# A nanobody interface on an Imm53 family immunity protein

A surface built largely from β-strands poses a difficult chemical problem for a binder. Where nonpolar and charged side chains lie side by side, the binder must cover the former without stripping water from the latter and leaving them unpaired. The site considered here, on an Imm53 family immunity protein from *Pectobacterium*, is a mixed surface of this kind, and the binder is a nanobody.

Target sequence: MNNEILLYLQSWYLSKCNGEWEHHHGIDISTIDNPGWKVVLTGENGRRSIEMNNDLDESDWVVIKANDGEFKAYGDPEKLNFIFEKLKEWLD

Starting nanobody: QVQLVESGGGLVRTGGSLRLSCAASGSGSFFIFFKWYRQAPGLQREWIATIILRRTKFYASSVEGRFTGSRENEETVYLYLNNLEPEDTAVYYCEVEDGSTDRTYWGQGTQVTVSS

Folding the sequences together gives this model.
Amino acid sequence: MNNEILLYLQSWYLSKCNGEWEHHHGIDISTIDNPGWKVVLTGENGRRSIEMNNDLDESDWVVIKANDGEFKAYGDPEKLNFIFEKLKEWLD
Amino acid sequence: QVQLVESGGGLVRTGGSLRLSCAASGSGSFFIFFKWYRQAPGLQREWIATIILRRTKFYASSVEGRFTGSRENEETVYLYLNNLEPEDTAVYYCEVEDGSTDRTYWGQGTQVTVSS
Repeated sequence: MNNEILLYLQSWYLSKCNGEWEHHHGIDISTIDNPGWKVVLTGENGRRSIEMNNDLDESDWVVIKANDGEFKAYGDPEKLNFIFEKLKEWLD
Repeated sequence: QVQLVESGGGLVRTGGSLRLSCAASGSGSFFIFFKWYRQAPGLQREWIATIILRRTKFYASSVEGRFTGSRENEETVYLYLNNLEPEDTAVYYCEVEDGSTDRTYWGQGTQVTVSS
């Protein structure tokens, strides 16, 4: 596993914490029964929009929908790192 | 609020076919996962299909090869029921996950009855 993305997200989270923000916002990462991953980040502002719907087959798919303040992605079991790379791009 | 409407059920003979449809609607919503379930009298609800994208579909082994799901668009899916048997008699339900609210919604169901 490449730790660069994990350290990036950790630093981002630390930079957002102020005693109130972290009670309402953050990153949620979970497995889903379709099967796959769900990644949600809330609490941003002024970010570029992203929309991605890649559908190659039942074992190679990803859906990303992000706006100025929320990043939401779903992907097959092998898409976690890909989703994190897109999340880092959205946060850059 | 999201609303789901199933339709297309009915009475068919053994070996027959039906097409079920599920239409979701809701302002500002996006629908990620459509799932089909069925419930026969006296039995637990059984998952039978998940439809994510046009090509990304999963089926329970009990219906694989006979039932086919398709996604018309972001709001509408179909379930094609082929080579129906009396054991397929059930109320068929559609479920959708709304990605904008993270809530799951169910329809009222549509009855499928297969006679010998």

All structures and binding outcomes are computed, and none has experimental support. Residues are numbered sequentially along each chain, without an antibody numbering scheme. Each design is made from, and compared with, the parent sequence, meaning the best so far. Substitutions always refer to the nanobody, which starts with no reliably predicted position on the target.

## The CDR3 loop

Following S100D/T104S, the nanobody is predicted to bind about as tightly as the parent sequence. The substitutions add a negative charge to CDR3 and remove a methyl group. Neither sequence docks convincingly, so there are no contacts to compare, and the pair is set aside.

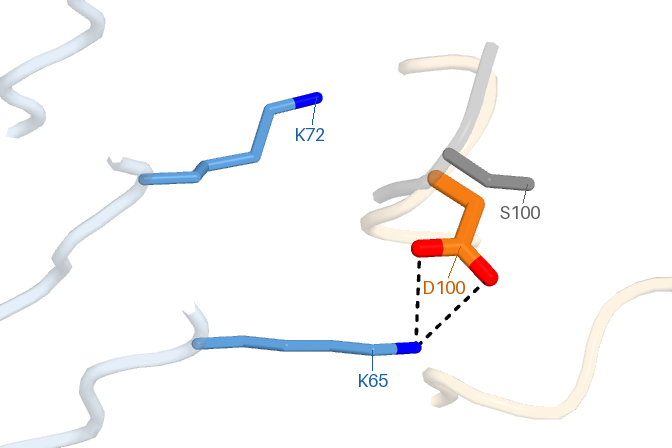
S100D near target Lys65 and Lys72, with the old side chain in gray, the new one in orange and target residues in blue. Here and below, any dashes link polar atoms that lie close in one sampled model; a bond that most other predictions lack is treated as absent in the text.

Our model suggests that G99R hinders recognition of the target. The binding mode remains unresolved, but a long, cationic side chain in place of glycine may cost the loop flexibility or room. Gly99 is retained.

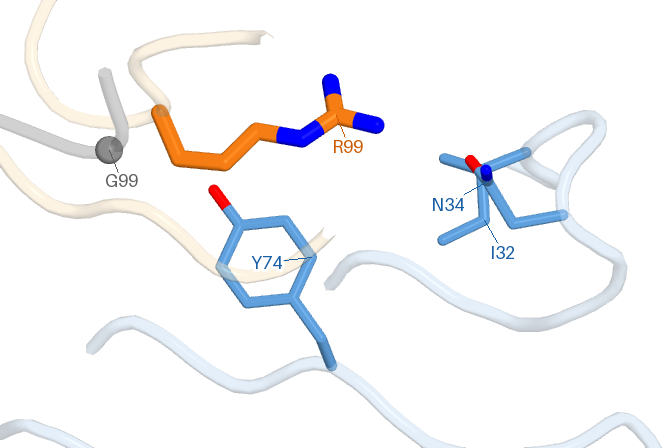
G99R with target Ile32, Asn34 and Tyr74.

## Side chains of CDR1 and CDR2

The F33H variant's affinity probably sinks below that of the parent sequence. Histidine keeps an aromatic ring at this CDR1 position but makes it polar. Lost hydrophobicity is a plausible cause, although no dependable contacts are available to confirm it.

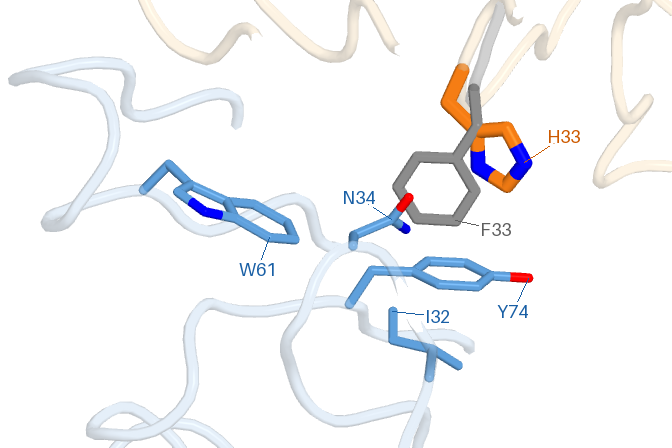
F33H with target Ile32, Asn34, Trp61 and Tyr74.

With I52S in CDR2, the nanobody is expected to bind less tightly. Serine gives up most of isoleucine's nonpolar bulk, which may matter to the loop or to the interface; the placement is too uncertain to say which.

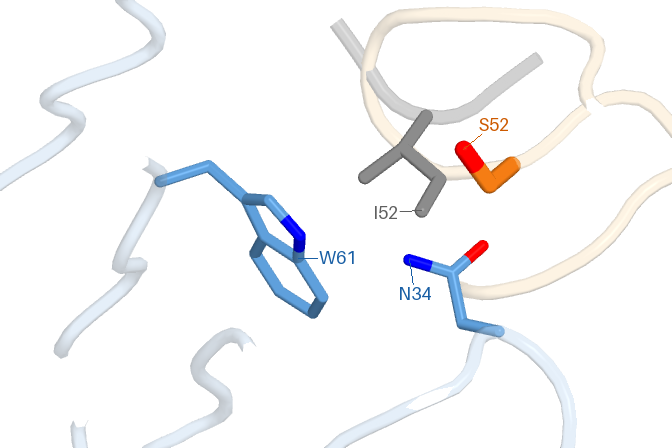
I52S with target Asn34 and Trp61.

The model indicates that I52T also impairs recognition. Threonine shares isoleucine's β-branch but is smaller and polar, so branching alone appears insufficient. Docking is again unresolved, and Ile52 stays.

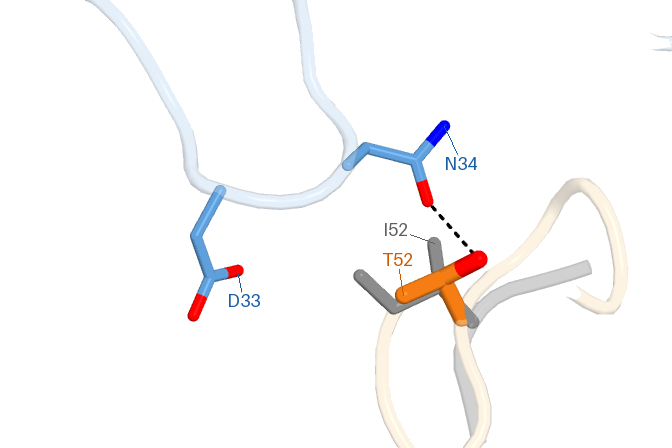
I52T with target Asp33 and Asn34, the old binder laid onto the new pose.

The L53T variant's affinity probably stays level with that of the parent sequence. This CDR2 position accepts a smaller, polar residue, although tolerance in a binder with no settled orientation says little about a formed interface. Leu53 is kept.

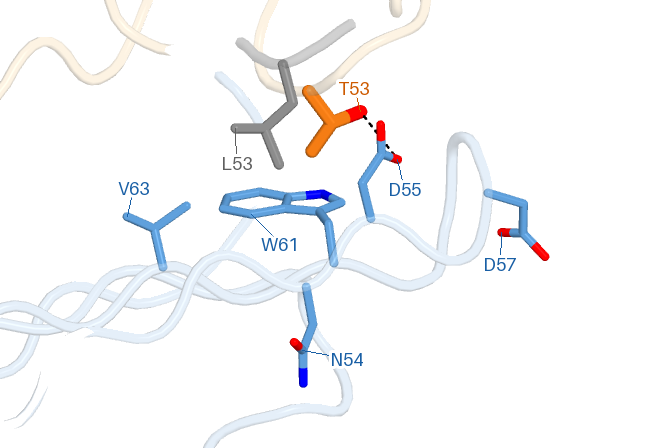
L53T with target Asn54, Asp55, Asp57, Trp61 and Val63.

Following F33I, predicted binding is about as tight as before, still without a trustworthy placement. Taken with the histidine variant, this suggests that nonpolar character matters more than aromaticity at position 33. The parent sequence is unchanged.

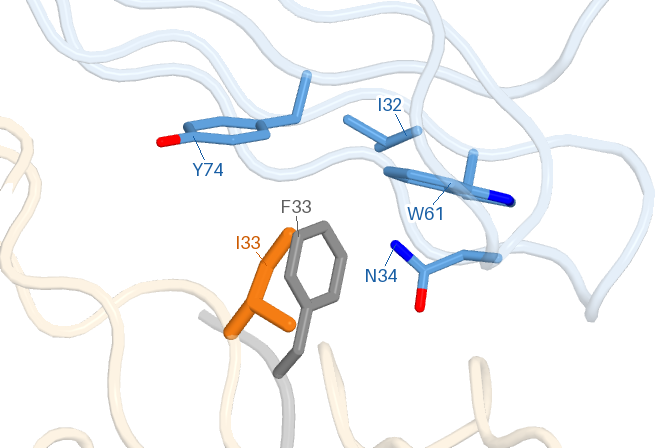
F33I with target Ile32, Asn34, Trp61 and Tyr74.

Our model suggests that F30W/R55H enhances recognition of the target, and the pair enters the parent sequence. A defined binding mode now emerges. In CDR1, Trp30 lies against target Val63, Ile64, Lys65, Lys72 and Tyr74, where a broad indole can cover both nonpolar residues and the hydrocarbon stems of the lysines. In CDR2, His55 rests against target Asp55 and forms a backbone hydrogen bond to it. Because the substitutions arrive together, neither can be credited alone.

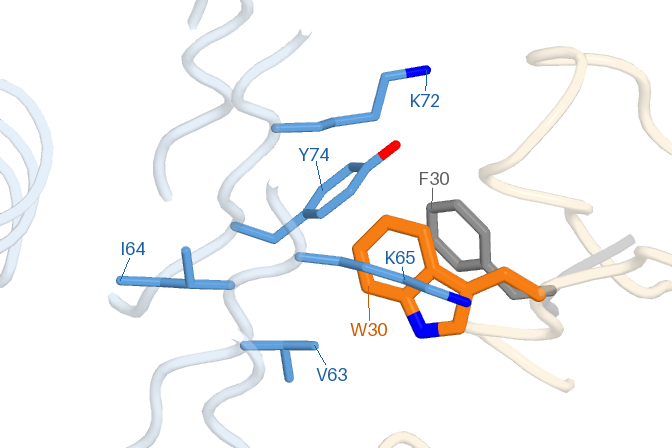
F30W with target Val63, Ile64, Lys65, Lys72 and Tyr74.

The affinity of the T50L/F58M variant probably matches that of the new parent sequence. In CDR2, Thr50 only grazes target Asn34, whereas Leu50 packs against it. Met58 keeps the contact that Phe58 makes with target Pro35 and also reaches Asn34. The added contact with this target loop brings no evident benefit, and neither substitution is kept.

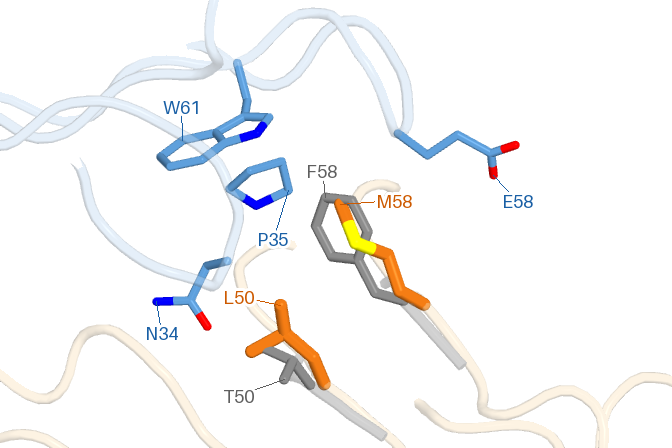
T50L/F58M with target Asn34, Pro35, Glu58 and Trp61.

## CDR3 and the target's lysines

With D102Q, the nanobody is predicted to bind less tightly. Asp102 forms salt bridges with target Lys38 and Lys72, while neutral Gln102 makes hydrogen bonds to target Lys38 and Tyr74. The nanobody's Glu97 now pairs with Lys38, and its Ser100 gains a backbone hydrogen bond to Lys72. These replacements apparently do not compensate for a carboxylate that serves both lysines, so Asp102 remains.

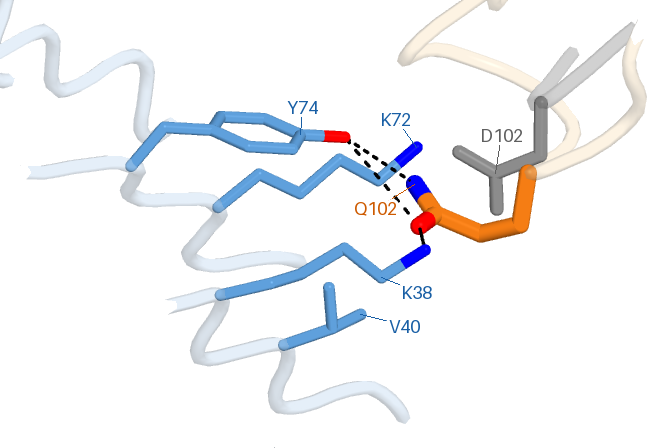
D102Q with target Lys38, Val40, Lys72 and Tyr74.

The model indicates that S100W improves recognition, and it is carried forward. Ser100 has no persistent contact, whereas Trp100 packs against target Lys65, Glu70 and Lys72 and makes a backbone hydrogen bond to Lys72. The likely advantage is a large ring lying along the aliphatic parts of these charged residues. Elsewhere, the nanobody's Ile32 gains contact with target Val63, and its Arg54 loses a backbone hydrogen bond to target Asp55.

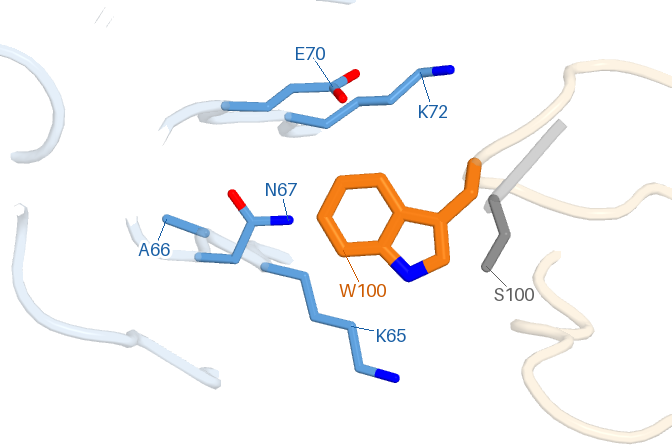
S100W with target Lys65, Ala66, Asn67, Glu70 and Lys72.

## CDR2 and the strands around target Trp61

The I52L variant's affinity probably falls below that of the parent sequence. Both isomers pack against target Trp61. The nanobody's Arg54 recovers its backbone bond to target Asp55, while Trp100 loses its packing on target Lys72. These contacts do not clearly explain the decline. Since serine and threonine also fare worse, the position may need both the bulk and the shape of isoleucine, which is retained.

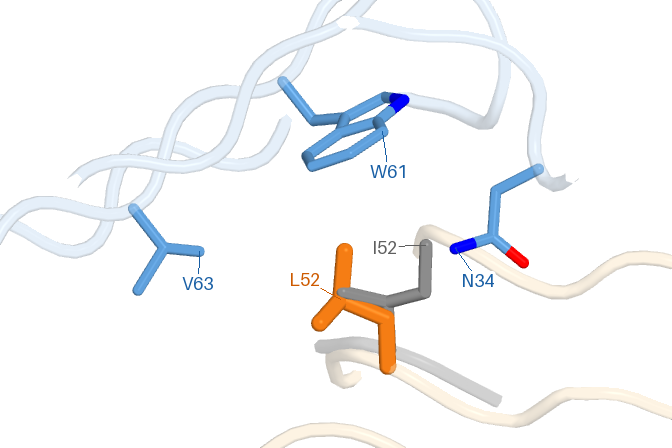
I52L with target Asn34, Trp61 and Val63.

Following K57I, the nanobody is expected to bind more tightly, and this design becomes the parent sequence. Lysine and isoleucine alike make only marginal contact with target Glu58. The nanobody's Arg54 regains its backbone bond to target Asp55, while Thr56 and Trp100 lose packing on target Asp57 and Lys72, respectively. The Arg54 and Trp100 changes also accompany I52L, so the contacts leave the gain unexplained. An indirect effect on the conformation of CDR2 is possible.

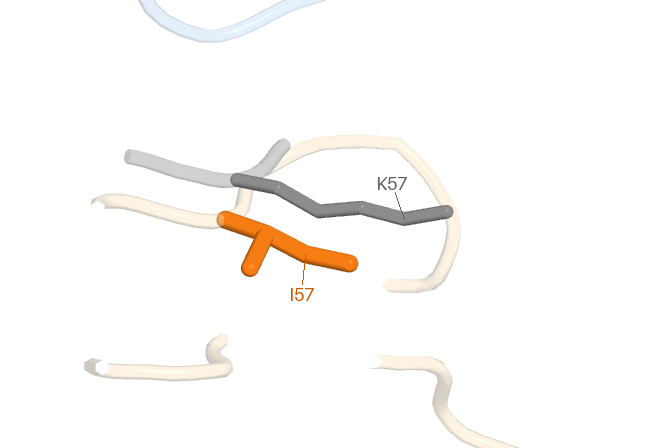
K57I, with no target residue close enough to be drawn.

Our model suggests that L53V/F58S hinders recognition. Leu53 spans target Asn53, Asp55, Trp61 and Val63, but the shorter valine reaches only Asp55. Phe58 packs against target Asn34 and Glu58 in this parent sequence, whereas serine merely brushes Asn34. The nanobody's Thr56 also loses its hydrogen bonds to target Asp55 and its contact with Trp61. New packing by its Phe33, on target Asn34 and Trp61, and Ile52, on target Val63, apparently falls short of compensating. The pair is discarded, though the loss cannot be assigned to either substitution, particularly as L53T is tolerated in the starting sequence.

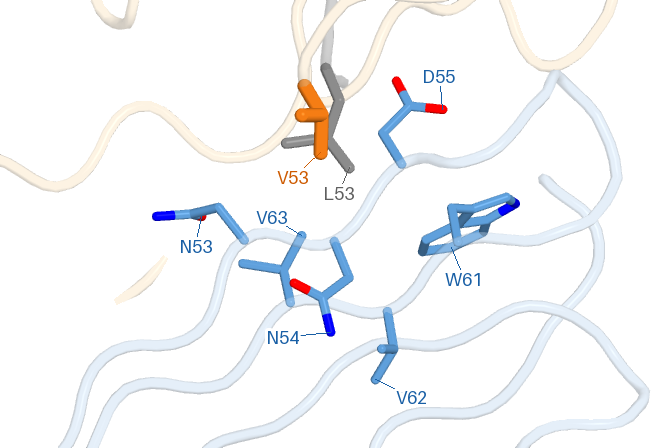
L53V with target Asn53, Asn54, Asp55, Trp61, Val62 and Val63.

## Polar contacts of CDR2 and CDR3

The H55N/D102E variant's affinity probably stays level with that of the parent sequence. Like histidine, Asn55 packs against target Asp55 and keeps the backbone hydrogen bond, although its side chain now bonds to that residue's backbone. Glu102 preserves the salt bridges with target Lys38 and Lys72 and adds packing against both. The chemistry is largely conserved, and the pair is not adopted.

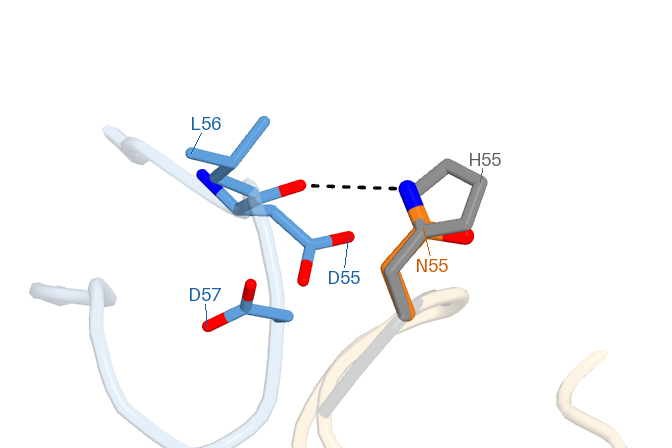
H55N with target Asp55, Leu56 and Asp57.

With D102E alone, predicted binding is again about as tight as that of the parent sequence, which stands. The longer side chain pairs with and packs against the same target lysines, and Trp100 recovers its packing on target Lys72. Set beside D102Q, this implies that charge matters more than length here. It also suggests that H55N is close to neutral in the preceding design.

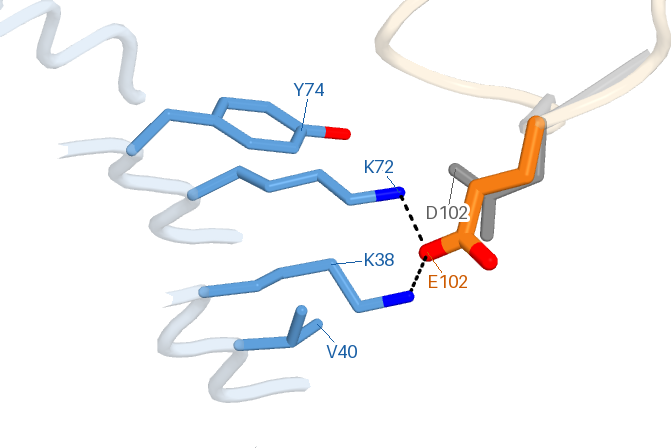
D102E with target Lys38, Val40, Lys72 and Tyr74.

## The interface as a whole

The best design overall carries F30W/R55H/K57I/S100W. Its predicted binding is far better than that of the starting nanobody, although the modelled interface is only moderately confident.

Final sequence: QVQLVESGGGLVRTGGSLRLSCAASGSGSWFIFFKWYRQAPGLQREWIATIILRHTIFYASSVEGRFTGSRENEETVYLYLNNLEPEDTAVYYCEVEDGWTDRTYWGQGTQVTVSS

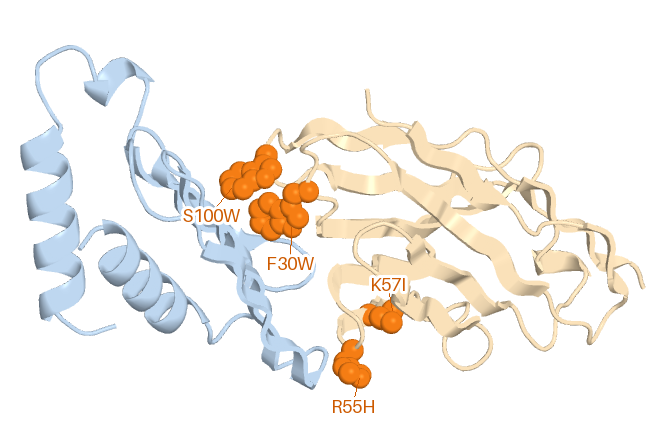
The final complex, with the target in pale blue, the nanobody in pale orange and side chains that differ from the start as orange spheres.

The predictions favor broad nonpolar coverage of the target's strands. The nanobody's Trp30 covers target Val63, Lys65, Lys72 and Tyr74, supported by its Ile32 and Phe33, and Trp100 extends the coverage to target Ala66 and Glu70. In CDR2, Ile52 and Leu53 meet target Trp61, and Phe58 lies against target Asn34 and Glu58. Isoleucine is preferred to lysine at position 57, for reasons that remain unclear.

They also favor partners for the target's charged groups. An acidic residue at position 102, either aspartate or glutamate, pairs with target Lys38 and Lys72, and Gly99 and Trp100 add backbone hydrogen bonds to Lys72. Nanobody residues 54 to 56 form hydrogen bonds to target Asp55, with histidine or asparagine serving at position 55. The nanobody's framework Glu74 lies close to target Glu51, a possible repulsion that remains untested.

The predictions disfavor neutralizing position 102, replacing Ile52 even with leucine, and shrinking Leu53 and Phe58 together. On the weaker evidence of designs without a settled binding mode, they also argue against histidine at position 33 and arginine at position 99.